Rpn family nuclease/transposase: minibinder notes

The chemical problem here is a surface of two characters. Greasy side chains on neighbouring strands need a dry, well-fitted partner, while arginines and a lysine close by need their charge answered. One strand also offers its backbone for pairing. A binder has to serve all of this at once.

The target is an Rpn family recombination-promoting nuclease/putative transposase from the Terrabacteria group, and the sequence used may be only one domain of it. All structures and outcomes here are computed, not measured: they rest on a model's view of the interface, and whether any design really binds is unknown.

Target sequence: MSRATDVLIKARSPRHGTFLVANEIQFRPDSRMPQRMRAYAGLAEERYGLPVCPVVVNLLAPRSNMVIPESYHSELMGLMAHQDFRVLNLWEVDAQAVLEQNWSTLLPFVPILRGGQRPEVVRQALAQLRRREPG

Starting binder, a 91-residue minibinder: MLVALLANLMGLYLMNAFGEDEMILEGEENVGDSPKDIQKIKVTVTRDKEKGKIYQHWKVNDKELDITLEDSKNAILMAMEAAPKLIDFLQ

A model of the two together, with the target as the first chain:
């Protein structure tokens, strides 16, 4: 099984200071994701010495009705490990919001967003991209 | 372009999920085989609380850049290839 990519982004905000966003991009949800996100978050924090915000991005819905996990938990001999992470499922993001805000960097994602597969929505996304082509 | 698109996506997502009003995201994208081929990406995402709108601004190697039409076409094609199930379902 192949994964799309691991992407590590350095972020900062007034509320949270400097941290890492540890991204895992998947075509479809993977039941092994909790173990991977636990490992990724730990390795990133150890290497860079910064707190880590782990985020999984799923491009397409699962082929089955699987439950998509949002955390890792294990217990062995009374020892416990836990790792929360965030899951962004693109098919749950409203395509209309992207179009209304004219977020040009997100227009390419429209066809896989919620409501984005409709031909009129795809045509509107393409039209908005063409208006950004002055140069 | 993946790092730039993801940084914008993460900026929007994290601002909404955690109630942030501003976020600066930085990443690097290797477009070749040498250190000289590394593009430095910086994305600033801000929320105008009065209007509720989120603005994003990004640079590559300190130059302001919008996504090009060709990059947009390629990303749309990639997204459509990733959604064959949805295309089949809609037929």
């Amino acid at each position: 099984m192949s994964r799309a990519t691991d992407v590590l982004i350095k972020a900062r905000s007034p509320r949270h200071g400097t941290f890492l966003v540890a991204n895992e991009i998947q075509f479809r949800p993977d039941s092994r994701m909790p173990q991977r996100m636990r490992a990724y978050a730990g390795l990133a924090e150890e290497r860079y010495g910064l707190p880590v915000c782990p985020v999984v991005v799923n491009l397409l819905a699962p082929r089955s009705n699987m439950v998509i996990p949002e955390s890792y938990h294990s217990e062995l001999m009374g020892l416990m490990a836990h790792q929360d992470f965030r899951v962004l499922n693109l098919w749950e993001v409203d395509a209309q919001a992207v179009l209304e805000q004219n977020w040009s960097t997100l227009l390419p994602f429209v066809p896989i967003l919620r409501g984005g597969q409709r031909p009129e929505v795809v045509r509107q996304a393409l039209a908005q991209l063409r208006r950004r082509e002055p140069g | 372009m993946l790092v730039a698109l993801l940084a914008n996506l993460m900026g929007l997502y994290l601002m909404n999920a955690f109630g942030e009003d501003e976020m600066i995201l930085e990443g690097e994208e290797n477009v070749g085989d040498s250190p000289k081929d590394i593009q430095k990406i910086k994305v600033t995402v801000t929320r105008d609380k009065e209007k509720g709108k989120i603005y994003q601004h990004w640079k590559v190697n300190d130059k302001e850049l919008d996504i090009t039409l060709e990059d947009s076409k390629n990303a749309i094609l990639m997204a459509m290839e990733a959604a064959p199930k949805l295309i089949d379902f809609l037929q």

In the starting model, binder helix 1 lays L6, L9, M10 and Y13 over the target's greasy strands. Binder strand 1 pairs with the target backbone at K10 and R12 through E26 and I24. G19 and E20 hydrogen-bond around S13, R15 and H16, and helix 2 rests on target residues such as P108 and L129. This design is the first reference. Each mutant below is built on the reference of the moment and compared with it.

1. The first mutant carries L25->F and A79->I. In the reference, L25 on strand 1 sits against target I9 and A11, while A79 on helix 2 only grazes P108 and I112. The predicted effect is strongly negative, and the reference stays. The model finds no reliable placement for this mutant, so there are no new contacts to read. Both new side chains are larger, and crowding is a possible cause.

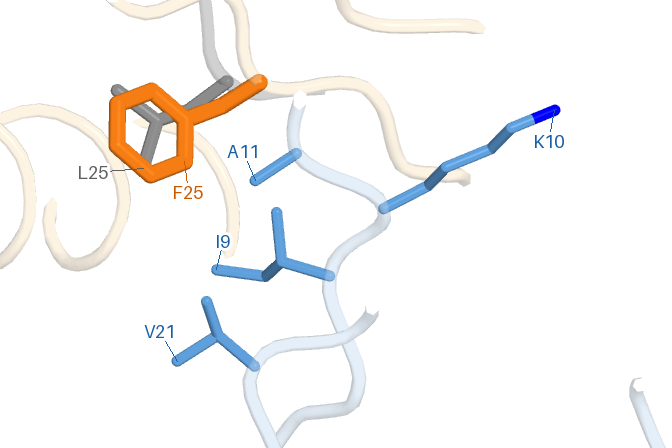
Close-up of L25->F, with the old side chain in gray, the new one in orange and target residues I9, K10, A11 and V21 in blue. Throughout, dashed lines are the polar contacts of just the one model drawn; only those that persist from model to model count as bonds in the text.

2. Next come L9->Q and I76->V. L9, on helix 1, nestles among target V57, L88 and L106; I76, on helix 2, leans on P108 and L129. The predicted effect is again strongly negative, and the reference is kept. No trustworthy pose emerges. A likely contributor is the polar amide of Q9, which suits a greasy pocket poorly.

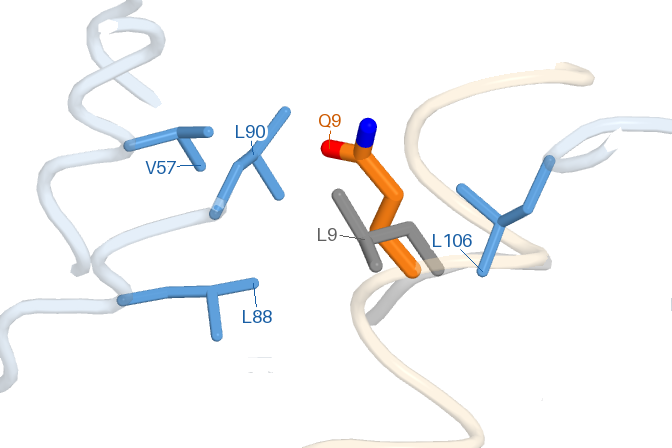
Close-up of L9->Q beside target residues V57, L88, L90 and L106.

3. This mutant combines E26->S and I76->L. E26 pairs backbone to backbone with target K10, and I76 touches P108 and L129. The predicted effect is neutral, so the reference does not change. S26 keeps the backbone pairing, and L76 reaches P111 and L126 as well as the old partners. Elsewhere, M23 gains F19 while I24 loses its side-chain contact with R12. The E26 pairing probably survives because it depends on backbone, not side chain.

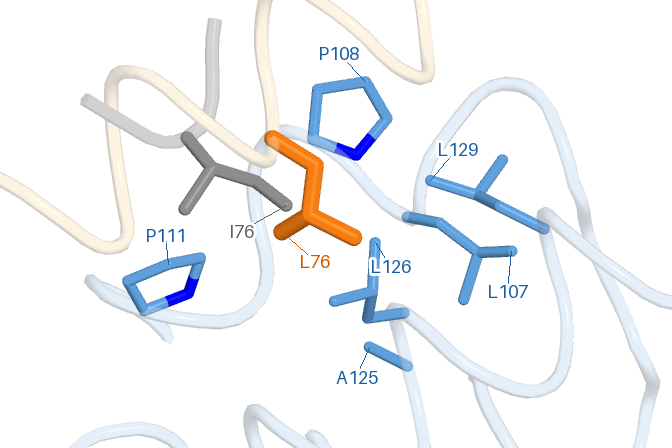
Close-up of I76->L, with target residues L107, P108, P111, A125, L126 and L129.

4. Two neighbours on helix 1 change together: L12->F and Y13->E. L12 contacts target W103 and L106, and Y13 covers V55, R86 and L88. The predicted effect is strongly negative; the reference stands. The model offers no dependable pose. E13 could in principle answer the charge of R86, but it also sets a carboxylate beside V55 and L88, which may cost more.

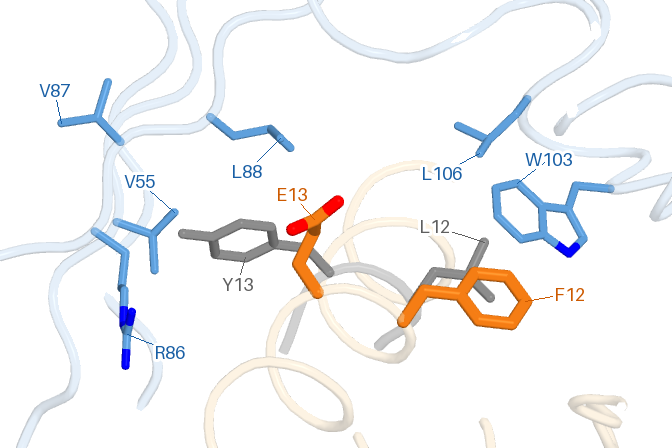
Close-up of L12->F and Y13->E, with target residues V55, R86, V87, L88, W103 and L106.

5. The replacements are N8->D on helix 1 and S72->F in a loop. N8 touches target T105, and S72 touches L129. The predicted effect is neutral, and the reference remains. D8 hydrogen-bonds to T105, and F72 moves over to S104 and T105, while L5 loses its own contact with T105. The gains and the loss may simply offset each other.

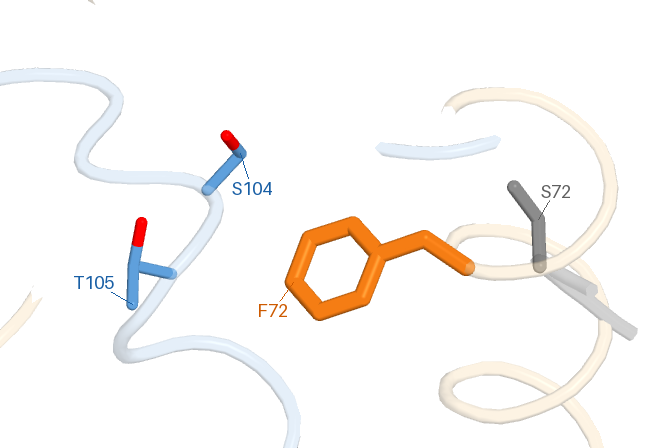
Close-up of S72->F near target residues S104 and T105, with the old binder laid onto the new pose.

6. Here Y13->W is paired with I24->Q. Y13 covers target V55, R86 and L88; I24 pairs with the backbone of R12 and also packs against that residue. The predicted effect is negative, though less severely than for the other Y13 mutant so far, and the reference holds. W13 keeps all three partners, and Q24 keeps the backbone pairing and adds a hydrogen bond to R12. The binder's pose shifts, and L5 loses T105. The contacts alone do not explain the drop.

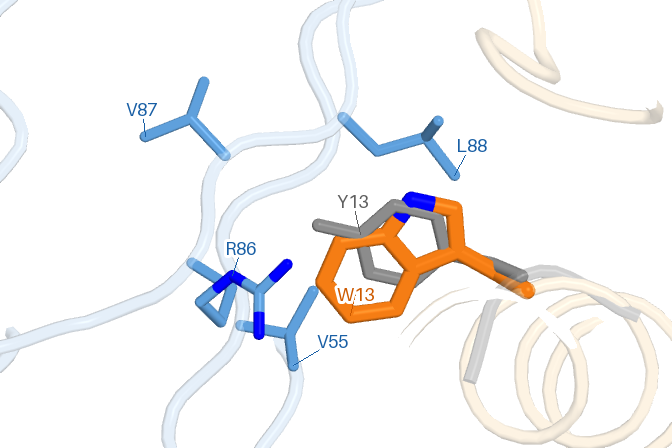
Close-up of Y13->W, with target residues V55, R86, V87 and L88.

7. Three replacements arrive together: A17->E on helix 1, G27->A on strand 1 and E81->I on helix 2. None of the old residues has a steady target contact. The predicted effect is positive, and all three are carried forward in a new reference. E17 forms a salt bridge with target R86, A27 packs against I9, and I81 just grazes F27. The new charge pair is a plausible contributor, but nothing here separates the three.

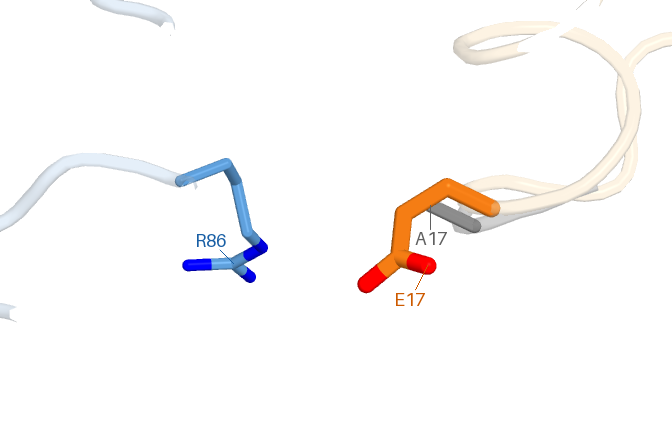
Close-up of A17->E beside target residue R86.

8. The next mutant has E17->V, L25->F and A75->T. E17 holds its salt bridge with target R86, L25 sits against I9 and A11, and A75 touches P108. The predicted effect is strongly negative, and the reference is retained. Again the model gives no reliable pose. V17 cannot pair with the charge of R86, which may be part of the loss; L25->F has now failed in two different combinations.

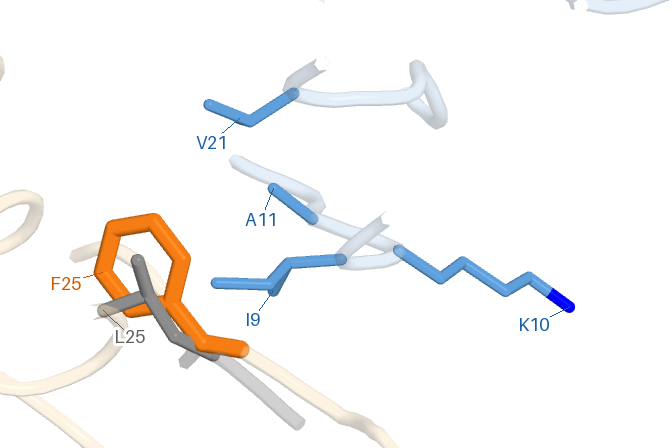
Close-up of L25->F, with target residues I9, K10, A11 and V21.

9. Helix 1 takes three replacements: L12->G, Y13->D and E17->L. The old residues contact target W103 and L106 (L12), V55, R86 and L88 (Y13), and R86 through a salt bridge (E17). The predicted effect is strongly negative, so the reference stays. No pose can be trusted. Together the changes remove greasy bulk at two positions and the acid at a third, a likely but inseparable set of costs.

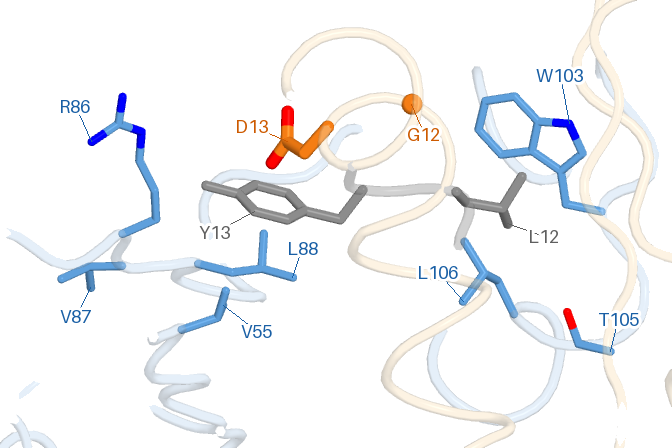
Close-up of L12->G and Y13->D, laid onto the earlier pose, with target residues V55, R86, V87, L88, W103, T105 and L106.

10. This mutant carries M23->I and A75->S. M23, on strand 1, only skims target A11, R12, S13 and F19; A75 rests on P108. The predicted effect is neutral, and the reference does not move. I23 settles against A11, S75 loses steady contact, and L14 picks up F19. Isoleucine is also greasy, which may be why this strand position absorbs the change.

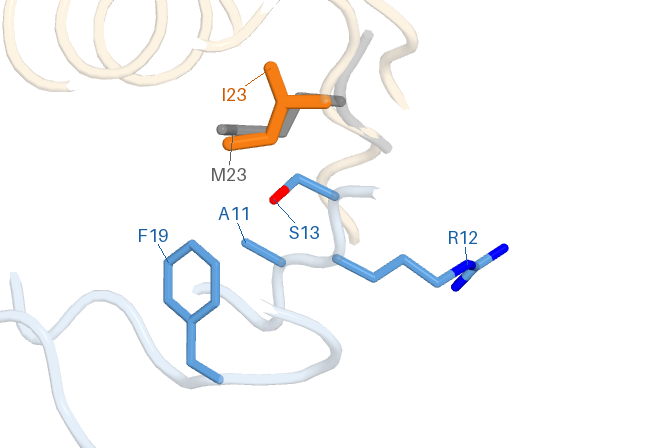
Close-up of M23->I, with target residues A11, R12, S13 and F19.

11. The replacements are M10->R, I24->L and K53->L. M10 fits among target I9, V21, N23 and V55; I24 pairs with the backbone of R12 and packs on it; K53 lies near Q101 with little contact. The predicted effect is strongly negative, and the reference is kept. The model commits to no pose. Placing a positive charge among I9, V21 and V55 is the most likely burden, though the other two edits are not excluded.

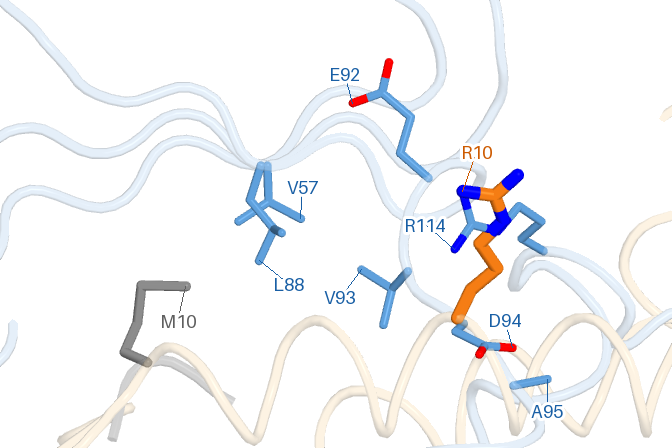
Close-up of M10->R, laid onto the earlier pose, with target residues V57, L88, E92, V93, D94, A95 and R114.

12. Now Y13->I, L14->W and M23->Q are combined. Y13 covers target V55, R86 and L88, L14 lightly meets F19, V21 and C53, and M23 skims A11, R12, S13 and F19. The predicted effect is strongly negative; the reference is unchanged. No dependable contacts result. Tryptophan is much larger than leucine, so W14 may not fit, but the three edits cannot be told apart.

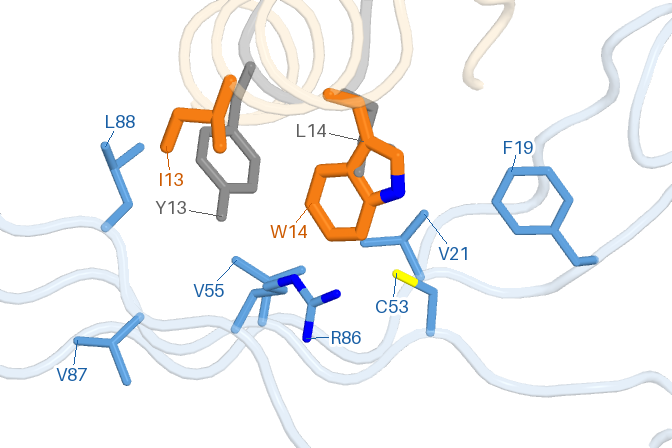
Close-up of Y13->I and L14->W, laid onto the earlier pose, with target residues F19, V21, C53, V55, R86, V87 and L88.

13. L5->S on helix 1 joins M23->Q on strand 1. L5 packs against target F109, and M23 lies loosely along A11, R12, S13 and F19. The predicted effect is strongly negative, leaving the reference in place. The pose is unreliable once more. Both replacements swap a greasy side chain for a polar one, which probably weakens burial.

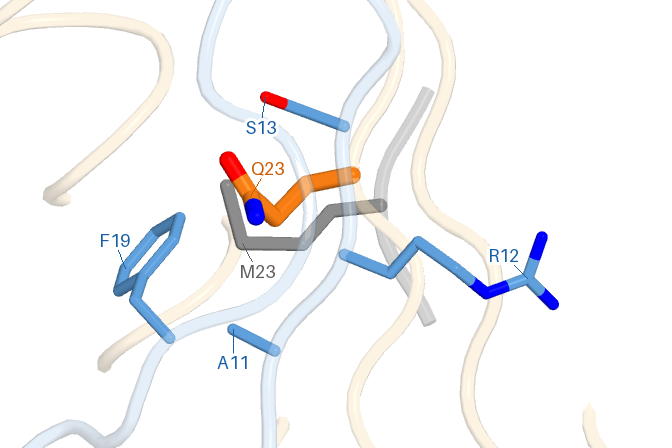
Close-up of M23->Q, with target residues A11, R12, S13 and F19.

14. This mutant holds L14->F, L25->F and I67->M. L14 grazes target F19, V21 and C53, L25 sits on I9 and A11, and I67 on strand 4 touches T105 and L129. The predicted effect is negative, and the reference stays. F14 makes firmer contact with its three partners and F25 keeps both of its own, but M67 loses its hold, M10 loses I9, Y13 loses V55, and the E17 salt bridge with R86 disappears. These losses nearby may outweigh the added aromatic contact.

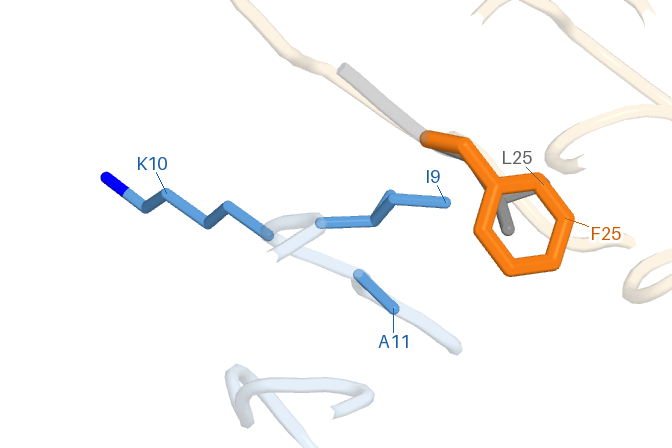
Close-up of L25->F, with target residues I9, K10 and A11.

15. Two replacements are made: V31->T in a loop and A75->P at the start of helix 2. V31 has no steady target contact, and A75 touches target P108. The predicted effect is strongly positive, and both are carried forward in a new reference. Neither T31 nor P75 contacts the target steadily, yet the pose shifts: L2 gains I25 and L14 gains F19, while L5 loses F109, N8 loses T105 and L9 loses L106. Proline is well tolerated at a helix start and may stiffen it, but the direct contacts do not explain the size of the gain.

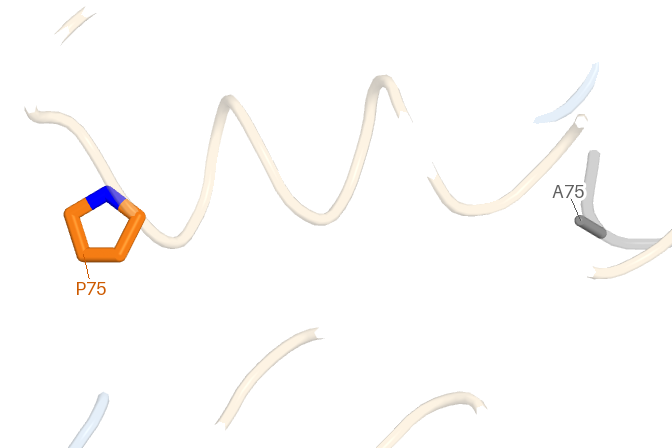
Close-up of A75->P, with the old binder laid onto the new pose and no target residue close enough to be drawn.

16. The last mutant has T44->I on strand 2 and N74->D in the loop before helix 2. T44 has no steady target contact, and N74 only brushes target E92 and V93. The predicted effect is neutral, so the reference stands. I44 still finds no partner, and D74 keeps only a light touch on V93. Both positions lie at the margin of the interface, which probably explains the small consequence.

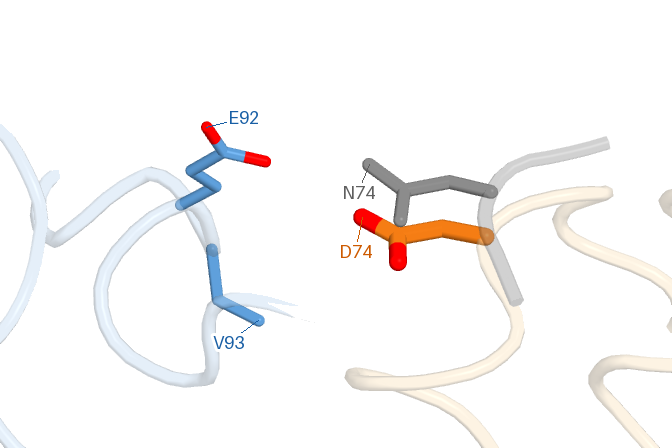
Close-up of N74->D beside target residues E92 and V93.

The overall best is therefore the mutant of paragraph 15, which carries A17->E, G27->A, E81->I, V31->T and A75->P. It is predicted to be far better than the starting design, with a confidently modelled interface.

Final binder sequence: MLVALLANLMGLYLMNEFGEDEMILEAEENTGDSPKDIQKIKVTVTRDKEKGKIYQHWKVNDKELDITLEDSKNPILMAMIAAPKLIDFLQ

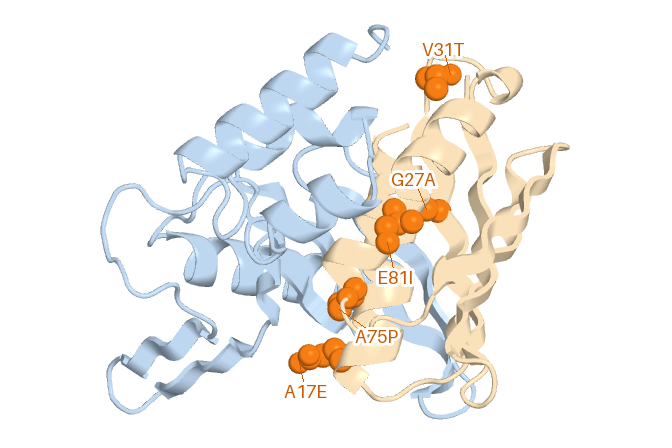
The whole final complex, with the target in pale blue, the binder in pale orange and the side chains that differ from the start as orange spheres.

What this target wants from a binder

The predictions favor a greasy helix 1. L6, L9 and M10 cover target V7, I9, V21, I25, V55, V57 and L88, and the polar or charged replacements tried at L9 and M10 both sit in strongly negative mutants. Y13 spans V55, R86 and L88. Every change there, to E, W, D or I, comes with a negative prediction, but always in company, so keeping tyrosine is the cautious choice, not a proven need.

Charge belongs at the rim. An acid at position 17 can pair with target R86, and E20 hydrogen-bonds to S13 and H16. Strand 1 should keep its backbone pairing with K10 and R12; position 26 seems tolerant of its side chain, as serine there is neutral. Position 23 appears to accept isoleucine, whereas glutamine occurs only in failing combinations.

On helix 2, the final model uses I76, L77, M80 and I81 against L88, L90, V93, W103 and L106, so greasy side chains suit that face. Proline at 75 comes with the largest gain, shared with V31->T and still not isolated.

The things to avoid are polar or charged groups buried among the target's greasy strands, and extra bulk at L14 and L25, where larger aromatics have appeared only in mutants with negative predictions. Since most edits arrive together, testing them singly would be the best way to sharpen these lessons.